# Designing a minibinder for ribosomal protein uL14

The target is a uL14 family ribosomal protein from Candidatus Hodgkinia cicadicola.

Target sequence: MILPRSVVKVIDNSGIKFIRCIKITGSTNKRWAKYGELIKASAIVVYPRSKIKQGSVVNALIIRCIKPFNRTLGYIKFNENSVIILSDKLEPIGTRIFGPVLRELKVTNQNIFSLINDVV

Starting binder sequence: GGPGEQQFLGMAPEVRRDYAEDLRDVVKANPGASLRELMRAYARENPDLRLLLYEDPNVELSPDDPRFRAWFMALLNSPEYREVVAEDEHQ

Structure prediction before any mutation:
């Protein structure tokens, strides 16, 4: 789960390396976010030559959480929390996602389908 | 002045306010603290500053670090911090 002030790795090719969560998008009472949920964040580390500047506000979609994802016959656990970066129109800025993505995210987030190379 | 101040001022206002809320929390948790004590406490509570300022999670942020000091002073003197403090006093 992701909380405000959490530092999260970016796993796309958007030009951002790390973000810091500012708030959970949606209900004002929500205190944390999980797989497939949106957050508002700040870019804290960007790659050289990135068009996105350090300290700018971005939208991010949660792709991985350390908290296990439950399935009918067990669960899937990642070693990290990670996100991809979305535009103001909530479309991916990058063109690919690095590493495995839960198949359930295809159902809830169809806009990222073409970026996925590895499904679990 | 310098790179630390420019880095703070270059952040979006909402981002500056987010760090200002952290400073309010640190000040409230450390009554009577000196500037140097506040800087140490702030760095302890915000380890991401190492990544923000130096892109190095292992760097030591001391009150004598000129980039950290300039960044922190810009935050402390910011209109965002004044707003956060004023709003807190009305609660």
């Amino acid at each position: 789960m992701i909380l405000p002030r959490s530092v999260v790795k970016v796993i796309d090719n958007s030009g951002i390396k790390f973000i810091r969560c500012i708030k959970i998008t949606g209900s004002t009472n929500k205190r944390w976010a999980k797989y497939g949920e949106l957050i508002k964040a700040s870019a804290i580390v960007v790659y050289p030559r990135s068009k996105i500047k350090q300290g700018s506000v971005v939208n991010a979609l949660i792709i991985r959480c350390i908290k296990p994802f439950n399935r009918t016959l067990g669960y899937i656990k990642f070693n990290e929390n990670s996100v991809i970066i979305l535009s103001d129109k909530l479309e991916p800025i990058g063109t690919r996602i690095f590493g495995p993505v839960l198949r359930e995210l295809k159902v809830t987030n169809q806009n990222i389908f073409s970026l996925i190379n590895d499904v679990v | 002045g310098g790179p630390g101040e420019q880095q703070f001022l270059g952040m979006a206002p909402e981002v500056r306010r987010d760090y200002a809320e952290d400073l309010r929390d640190v000040v409230k948790a450390n009554p009577g603290a000196s500037l140097r004590e506040l800087m140490r406490a702030y760095a302890r509570e915000n380890p991401d500053l190492r990544l923000l300022l130096y892109e190095d999670p292992n760097v030591e942020l001391s009150p004598d670090d000129p980039r950290f000091r300039a960044w922190f002073m810009a935050l402390l003197n910011s209109p965002e911090y004044r707003e956060v403090v004023a709003e807190d006093e009305h609660q």

Every structure and binding outcome here is predicted from a model of the two proteins together, not measured.

Mutant 1. The substitution is L to I at position 51, in the binder's fourth helix, where leucine rests against the target's F18. The mutant is predicted to bind far worse, so the starting sequence remains the working design. Isoleucine contacts the target's V45 instead of F18. The two side chains are equally large and similarly hydrophobic, which suggests that shape matters here: branching next to the backbone may spoil the fit.

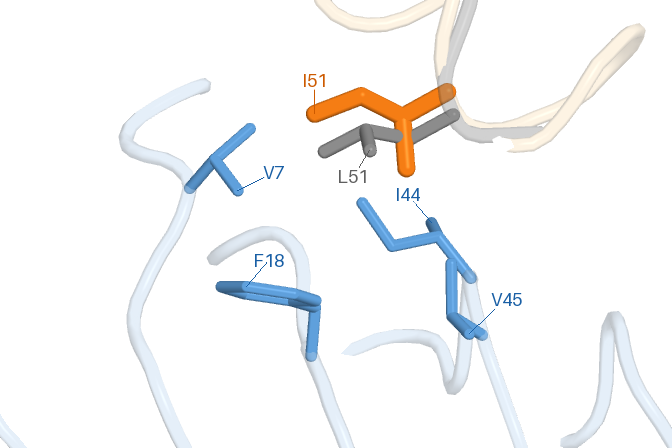
L to I at binder position 51 near the target's V7, F18, I44 and V45, with the old side chain gray, the new one orange and target residues blue. In every panel, a dashed line is a polar contact in that particular model; the text goes by what most predictions agree on, which may be fewer bonds.

Mutant 2. Y19, in the binder's second helix, lies against the target's R20. Changing Y to V at position 19 is predicted to destabilize the complex severely, and the working design is unchanged. The model finds no reliable placement for the mutant, so its contacts cannot be read. Valine probably fails to replace the long, polar-tipped aromatic side chain beside the arginine.

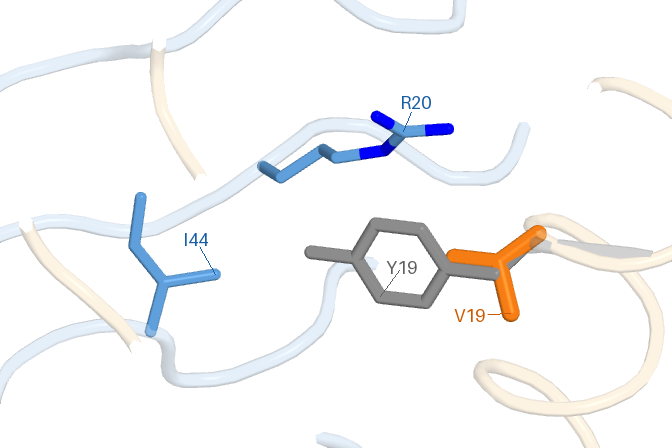
Y to V at binder position 19, overlaid on the earlier design's pose, with the target's R20 and I44.

Mutant 3. The fourth helix takes two substitutions, D to T at position 48 and L to M at position 52. D48 touches the target's V7 and forms a salt bridge with its R20. L52 sits against the target's I44 and Q54, and its backbone hydrogen-bonds to Q54. The modelled interaction gets much weaker, and both substitutions are dropped. No dependable pose emerges. Threonine cannot make the salt bridge and methionine reshapes a hydrophobic contact, so either could be responsible.

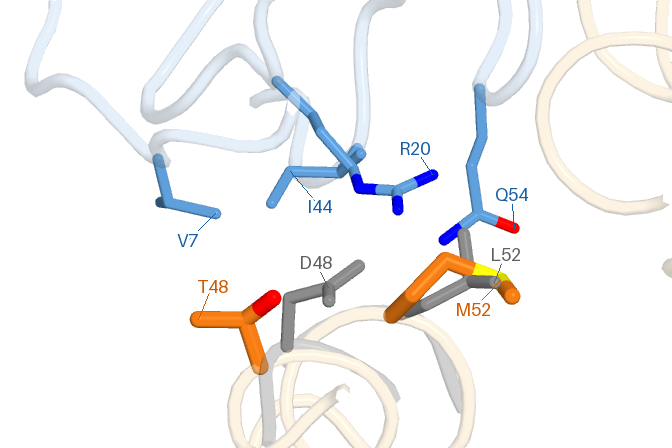
D to T at binder position 48 and L to M at position 52, with the target's V7, R20, I44 and Q54.

Mutant 4. Here E to D at position 14 accompanies L to F at position 51. E14, in the second helix, pairs with the target's K40, while L51 meets its F18. The combination is predicted to be very harmful and is not kept. The binder's placement becomes uncertain. Aspartate may be too short to reach the lysine, or phenylalanine too bulky for leucine's place, but the two effects cannot be separated.

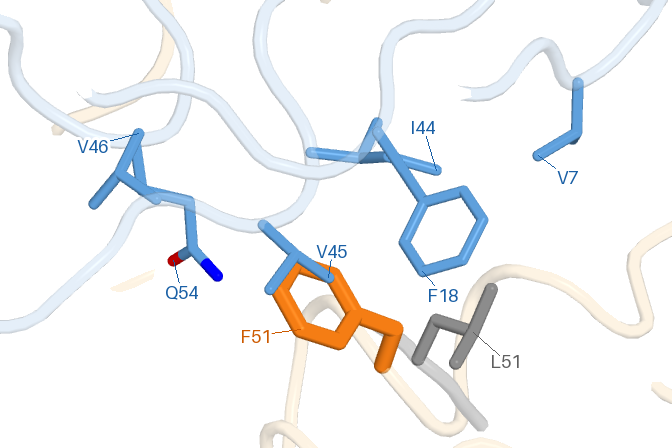
L to F at binder position 51, overlaid on the earlier design's pose, with target residues including F18, I44 and V45.

Mutant 5. The substitutions are D to L at position 18, in the second helix, and D to L at position 48. Both aspartates form salt bridges with the target's R20; D18 also touches its I22, and D48 its V7. Together they are predicted to diminish binding sharply, and neither is retained. There is no trustworthy pose to inspect. A plausible reason is that the arginine loses charged partners and faces hydrocarbon instead.

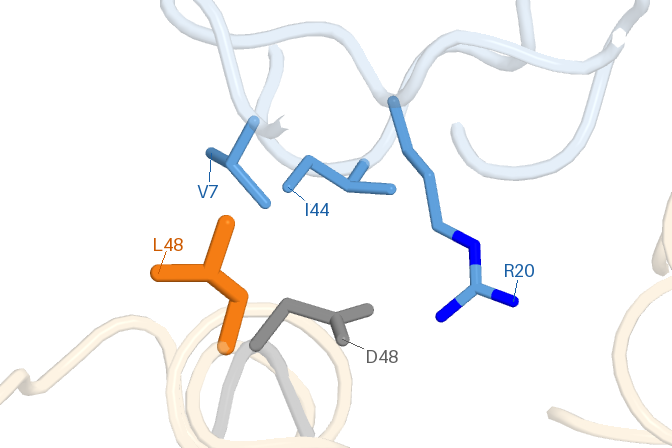
D to L at binder position 48, overlaid on the earlier design's pose, with the target's V7, R20 and I44.

Mutant 6. E21, in the binder's second helix, only grazes the target's R5. The substitution E to A at position 21 is predicted to be harmless, with no clear gain, so the working design keeps glutamate. Alanine is just as marginally in touch with R5. The acid appears to contribute little in this sequence.

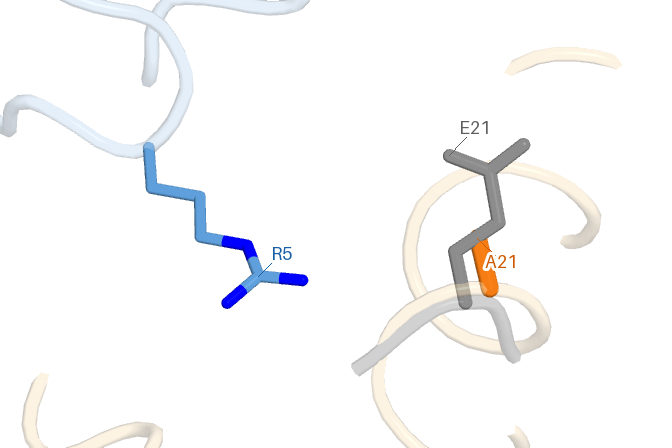
E to A at binder position 21, with the target's R5.

Mutant 7. With D to R at position 18, a base replaces the acid that pairs with the target's R20 and touches its I22. This mutant is predicted to bind much worse and is set aside. The model cannot settle on a binding arrangement. Repulsion is the likely cause, since the new positive charge would lie near the target's R20 and R5, and the larger side chain may also crowd them.

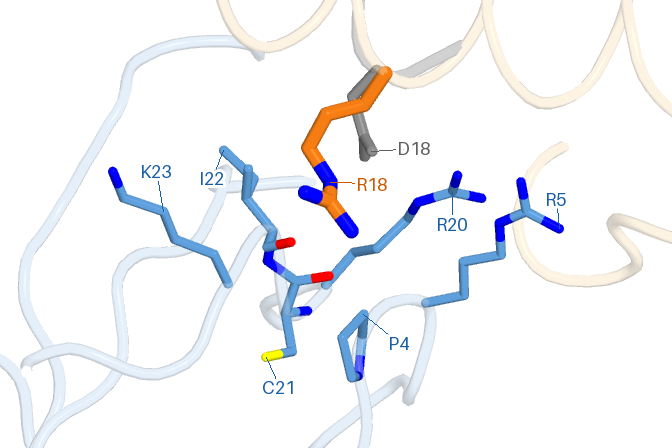
D to R at binder position 18, overlaid on the earlier design's pose, with target residues including R5, R20, C21 and I22.

Mutant 8. This mutant combines D to Q at position 18 with E to D at position 55. D18 contacts the target's R20 and I22, and E55, in a loop after the fourth helix, leans on its V45. The pair is predicted to boost binding, and the mutant becomes the working design. Q18 trades the salt bridge for a hydrogen bond to R20, keeps the I22 contact and adds a hydrogen bond to the backbone of the target's C21. D55 stays against V45 and gains a salt bridge with the target's K17. The binder's E14 now touches I22 as well. Glutamine's amide can both donate and accept hydrogen bonds, which may suit this spot, but neither substitution can be credited alone.

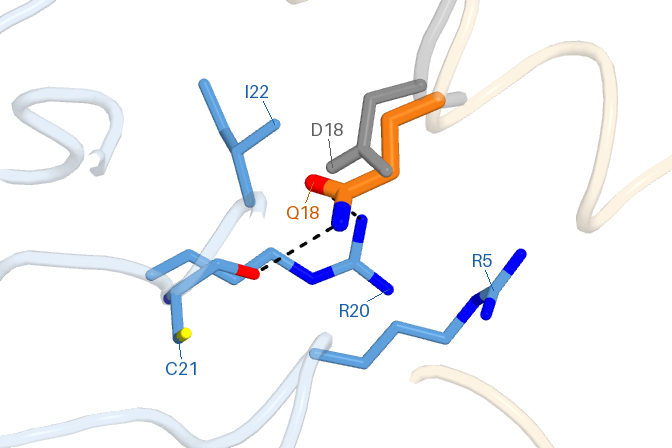
D to Q at binder position 18, with the target's R5, R20, C21 and I22.

Mutant 9. The substitution is D to E at position 25, in the second helix. D25 pairs with the target's R5 in the starting design but hardly reaches it in the working design. The modelled interaction gets stronger, and E25 is carried forward with Q18 and D55. Glutamate itself makes no lasting contact with the target. Elsewhere, the binder's Q18 now rests against the target's R5, and its L51 against the target's I44. The benefit may come from a small shift in how the binder sits; direct contacts at position 25 do not explain it.

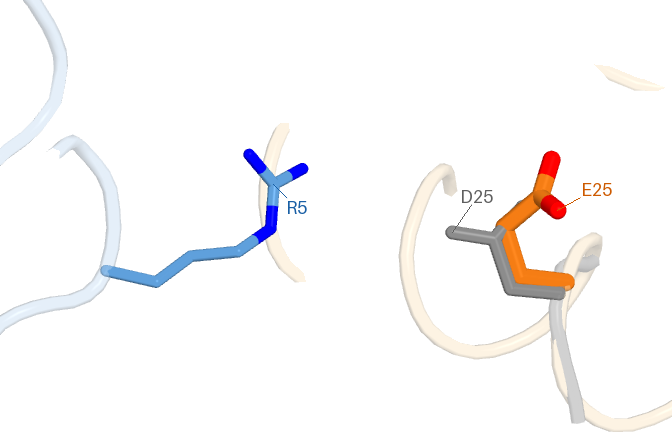
D to E at binder position 25, with the target's R5.

Mutant 10. Two loop residues change, N to H at position 46 and D to S at position 55. N46 hydrogen-bonds to the target's R20, and D55 pairs with its K17 while touching its V45. Predicted binding is about the same, so the working design stands. H46 merely brushes R20, and S55 has only a faint contact with V45. Neither the hydrogen bond nor the salt bridge seems essential, although the substitutions could be offsetting each other.

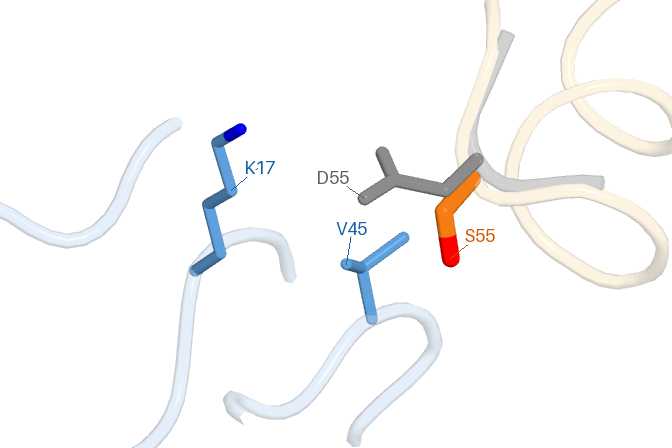
D to S at binder position 55, with the target's K17 and V45.

Mutant 11. In the second helix, V to I at position 15 comes with D to E at position 22. V15 sits against the target's S42, while D22 lies along its R5 and forms salt bridges with R5 and R20. The pair is predicted to destabilize the complex greatly and is discarded. The mutant has no well-defined pose. Each substitution preserves chemistry but adds a carbon, which suggests that at least one of these sites has little tolerance for extra size.

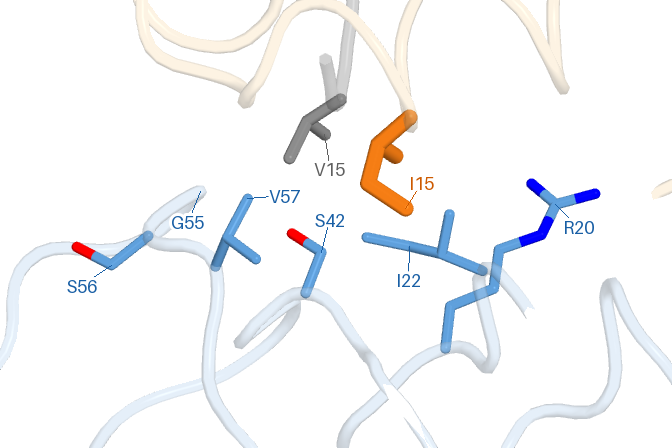
V to I at binder position 15, with target residues including I22, S42, G55 and V57.

Mutant 12. The substitutions are A to D at position 12 and D to P at position 55, both in loops. A12 makes a backbone-to-backbone hydrogen bond with the target's G55, and the binder's D55 contacts the target's K17 and V45. The mutant is predicted to bind worse, and the working design stays. D12 keeps the backbone bond and adds contact with the target's V57, but P55 has no stable target contact. The binder's L51 also leaves the target's F18 and I44, and its D48 no longer lies closely against the target's R20. Proline's constrained backbone may disturb the neighboring helix, though this mutant alone cannot show that.

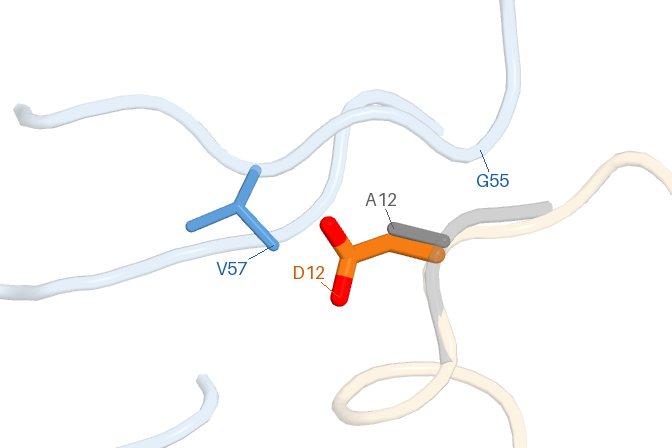
A to D at binder position 12, with the target's G55 and V57.

Mutant 13. Y to F at position 19 removes only the hydroxyl from the tyrosine lying against the target's R20. The substitution is predicted to be severely harmful and is not adopted. No convincing pose is found. Since both valine and phenylalanine fare badly, an aromatic ring alone is apparently insufficient. The hydroxyl seems to matter, but the modelled contacts with the target do not show why.

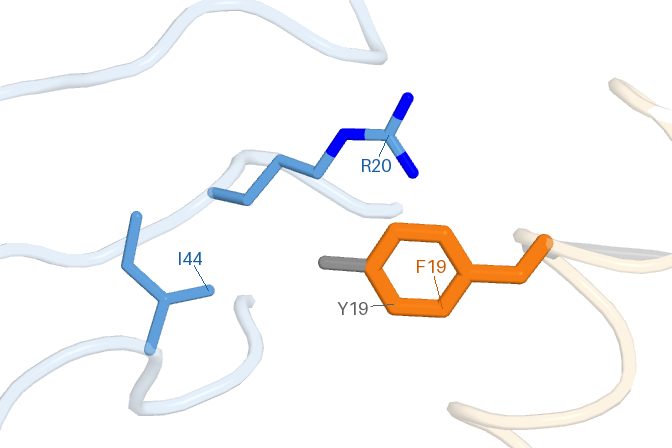
Y to F at binder position 19, overlaid on the earlier design's pose, with the target's R20 and I44.

Mutant 14. A to D at position 12 now appears alone, at the residue whose backbone bonds to the target's G55. The modelled interaction is essentially unchanged, and the working design keeps alanine. D12 again preserves the bond and touches the target's V57. A backbone bond need not depend on the side chain, which may explain the tolerance. This result points to proline as the likely source of the loss in mutant 12.

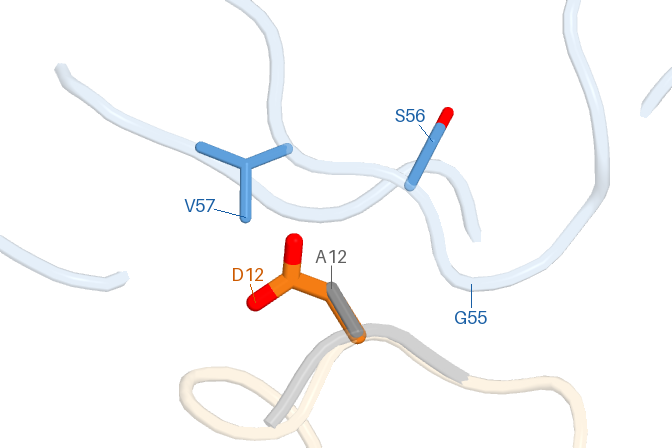
A to D at binder position 12, with the target's G55, S56 and V57.

Mutant 15. L to F at position 49 is paired with D to G at position 55. L49, in the fourth helix, has no persistent target contact, whereas D55 meets the target's K17 and V45. The combination is predicted to diminish binding, so neither substitution is kept. F49 also makes no lasting contact, G55 of the binder scarcely reaches V45, and the binder's L51 loses the target's F18. Because serine is tolerated at position 55 in mutant 10, the missing salt bridge is an incomplete explanation. Glycine may loosen the loop, or phenylalanine may shift the helix.

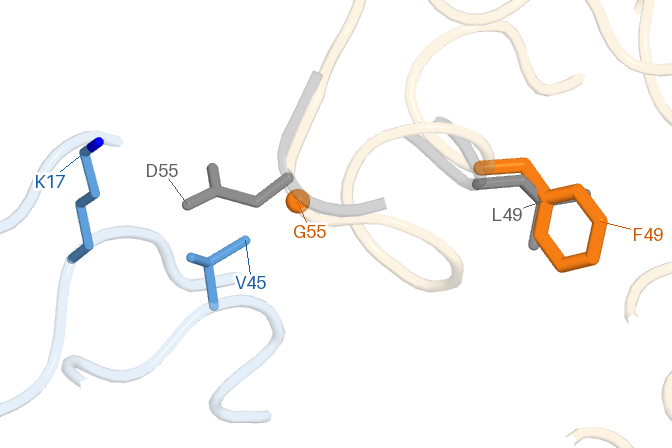
L to F at binder position 49 and D to G at position 55, with the target's K17 and V45.

Mutant 16. The substitutions are Y to D at position 19 and D to Y at position 48. Both original residues lie against the target's R20, with D48 also forming a salt bridge to it and touching the target's V7. The modelled interaction becomes far weaker, and the working design is retained. The model gives no reliable pose. The binder still has an acid and a tyrosine to offer, so their exact placement probably matters, though the loss cannot be assigned to either position.

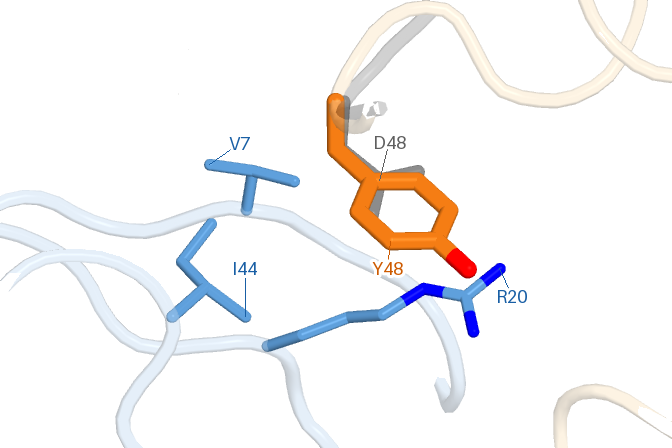
D to Y at binder position 48, overlaid on the earlier design's pose, with the target's V7, R20 and I44.

The best design overall is mutant 9, which carries D to Q at position 18, D to E at position 25 and E to D at position 55. It is predicted to bind far better than the starting design, and its modelled interface is well defined.

Final binder sequence: GGPGEQQFLGMAPEVRRQYAEDLREVVKANPGASLRELMRAYARENPDLRLLLYDDPNVELSPDDPRFRAWFMALLNSPEYREVVAEDEHQ

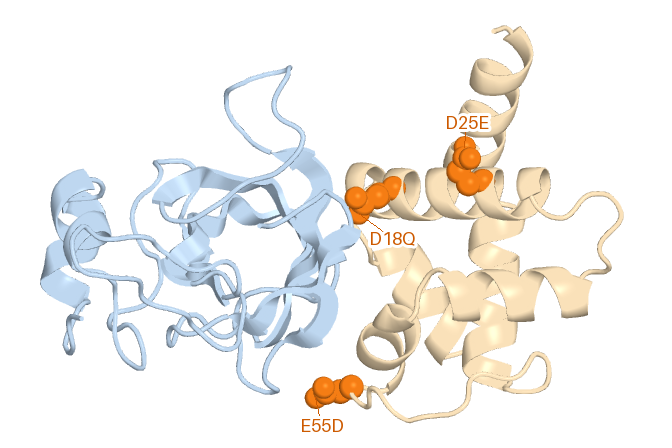
The whole final complex, with the target pale blue, the binder pale orange and the side chains that differ from the start as orange spheres.

The predictions favor a binder that surrounds the target's R20 with well-placed polar and acidic groups. That means tyrosine at binder position 19, aspartates at 22 and 48, and glutamine at 18, which also reaches the target's C21 backbone. The evidence for tyrosine is direct, while that for the aspartates and glutamine comes from paired substitutions. Nearby target bases have acidic partners too: R5 pairs with the binder's E21 and D22, K40 with its E14, and K17 with its D55.

The predictions also favor closely fitted hydrophobic side chains: leucine at binder position 51 against the target's F18 and I44, leucine at 52 against I44 and Q54, and valine at 15 against S42. Of these, only position 51 is tested alone. Glutamate is preferred to aspartate at 25, apparently for indirect reasons. Positions 12 and 21 tolerate the changes tried, as does the combination of histidine at 46 and serine at 55.

The models argue against arginine at binder position 18, valine or phenylalanine at 19, and isoleucine at 51. Removing the acid at 48, enlarging 15 and 22 together, or putting proline or glycine at 55 also accompanies weaker predicted binding. Near the center of this interface, even a chemically conservative substitution can carry a large predicted cost.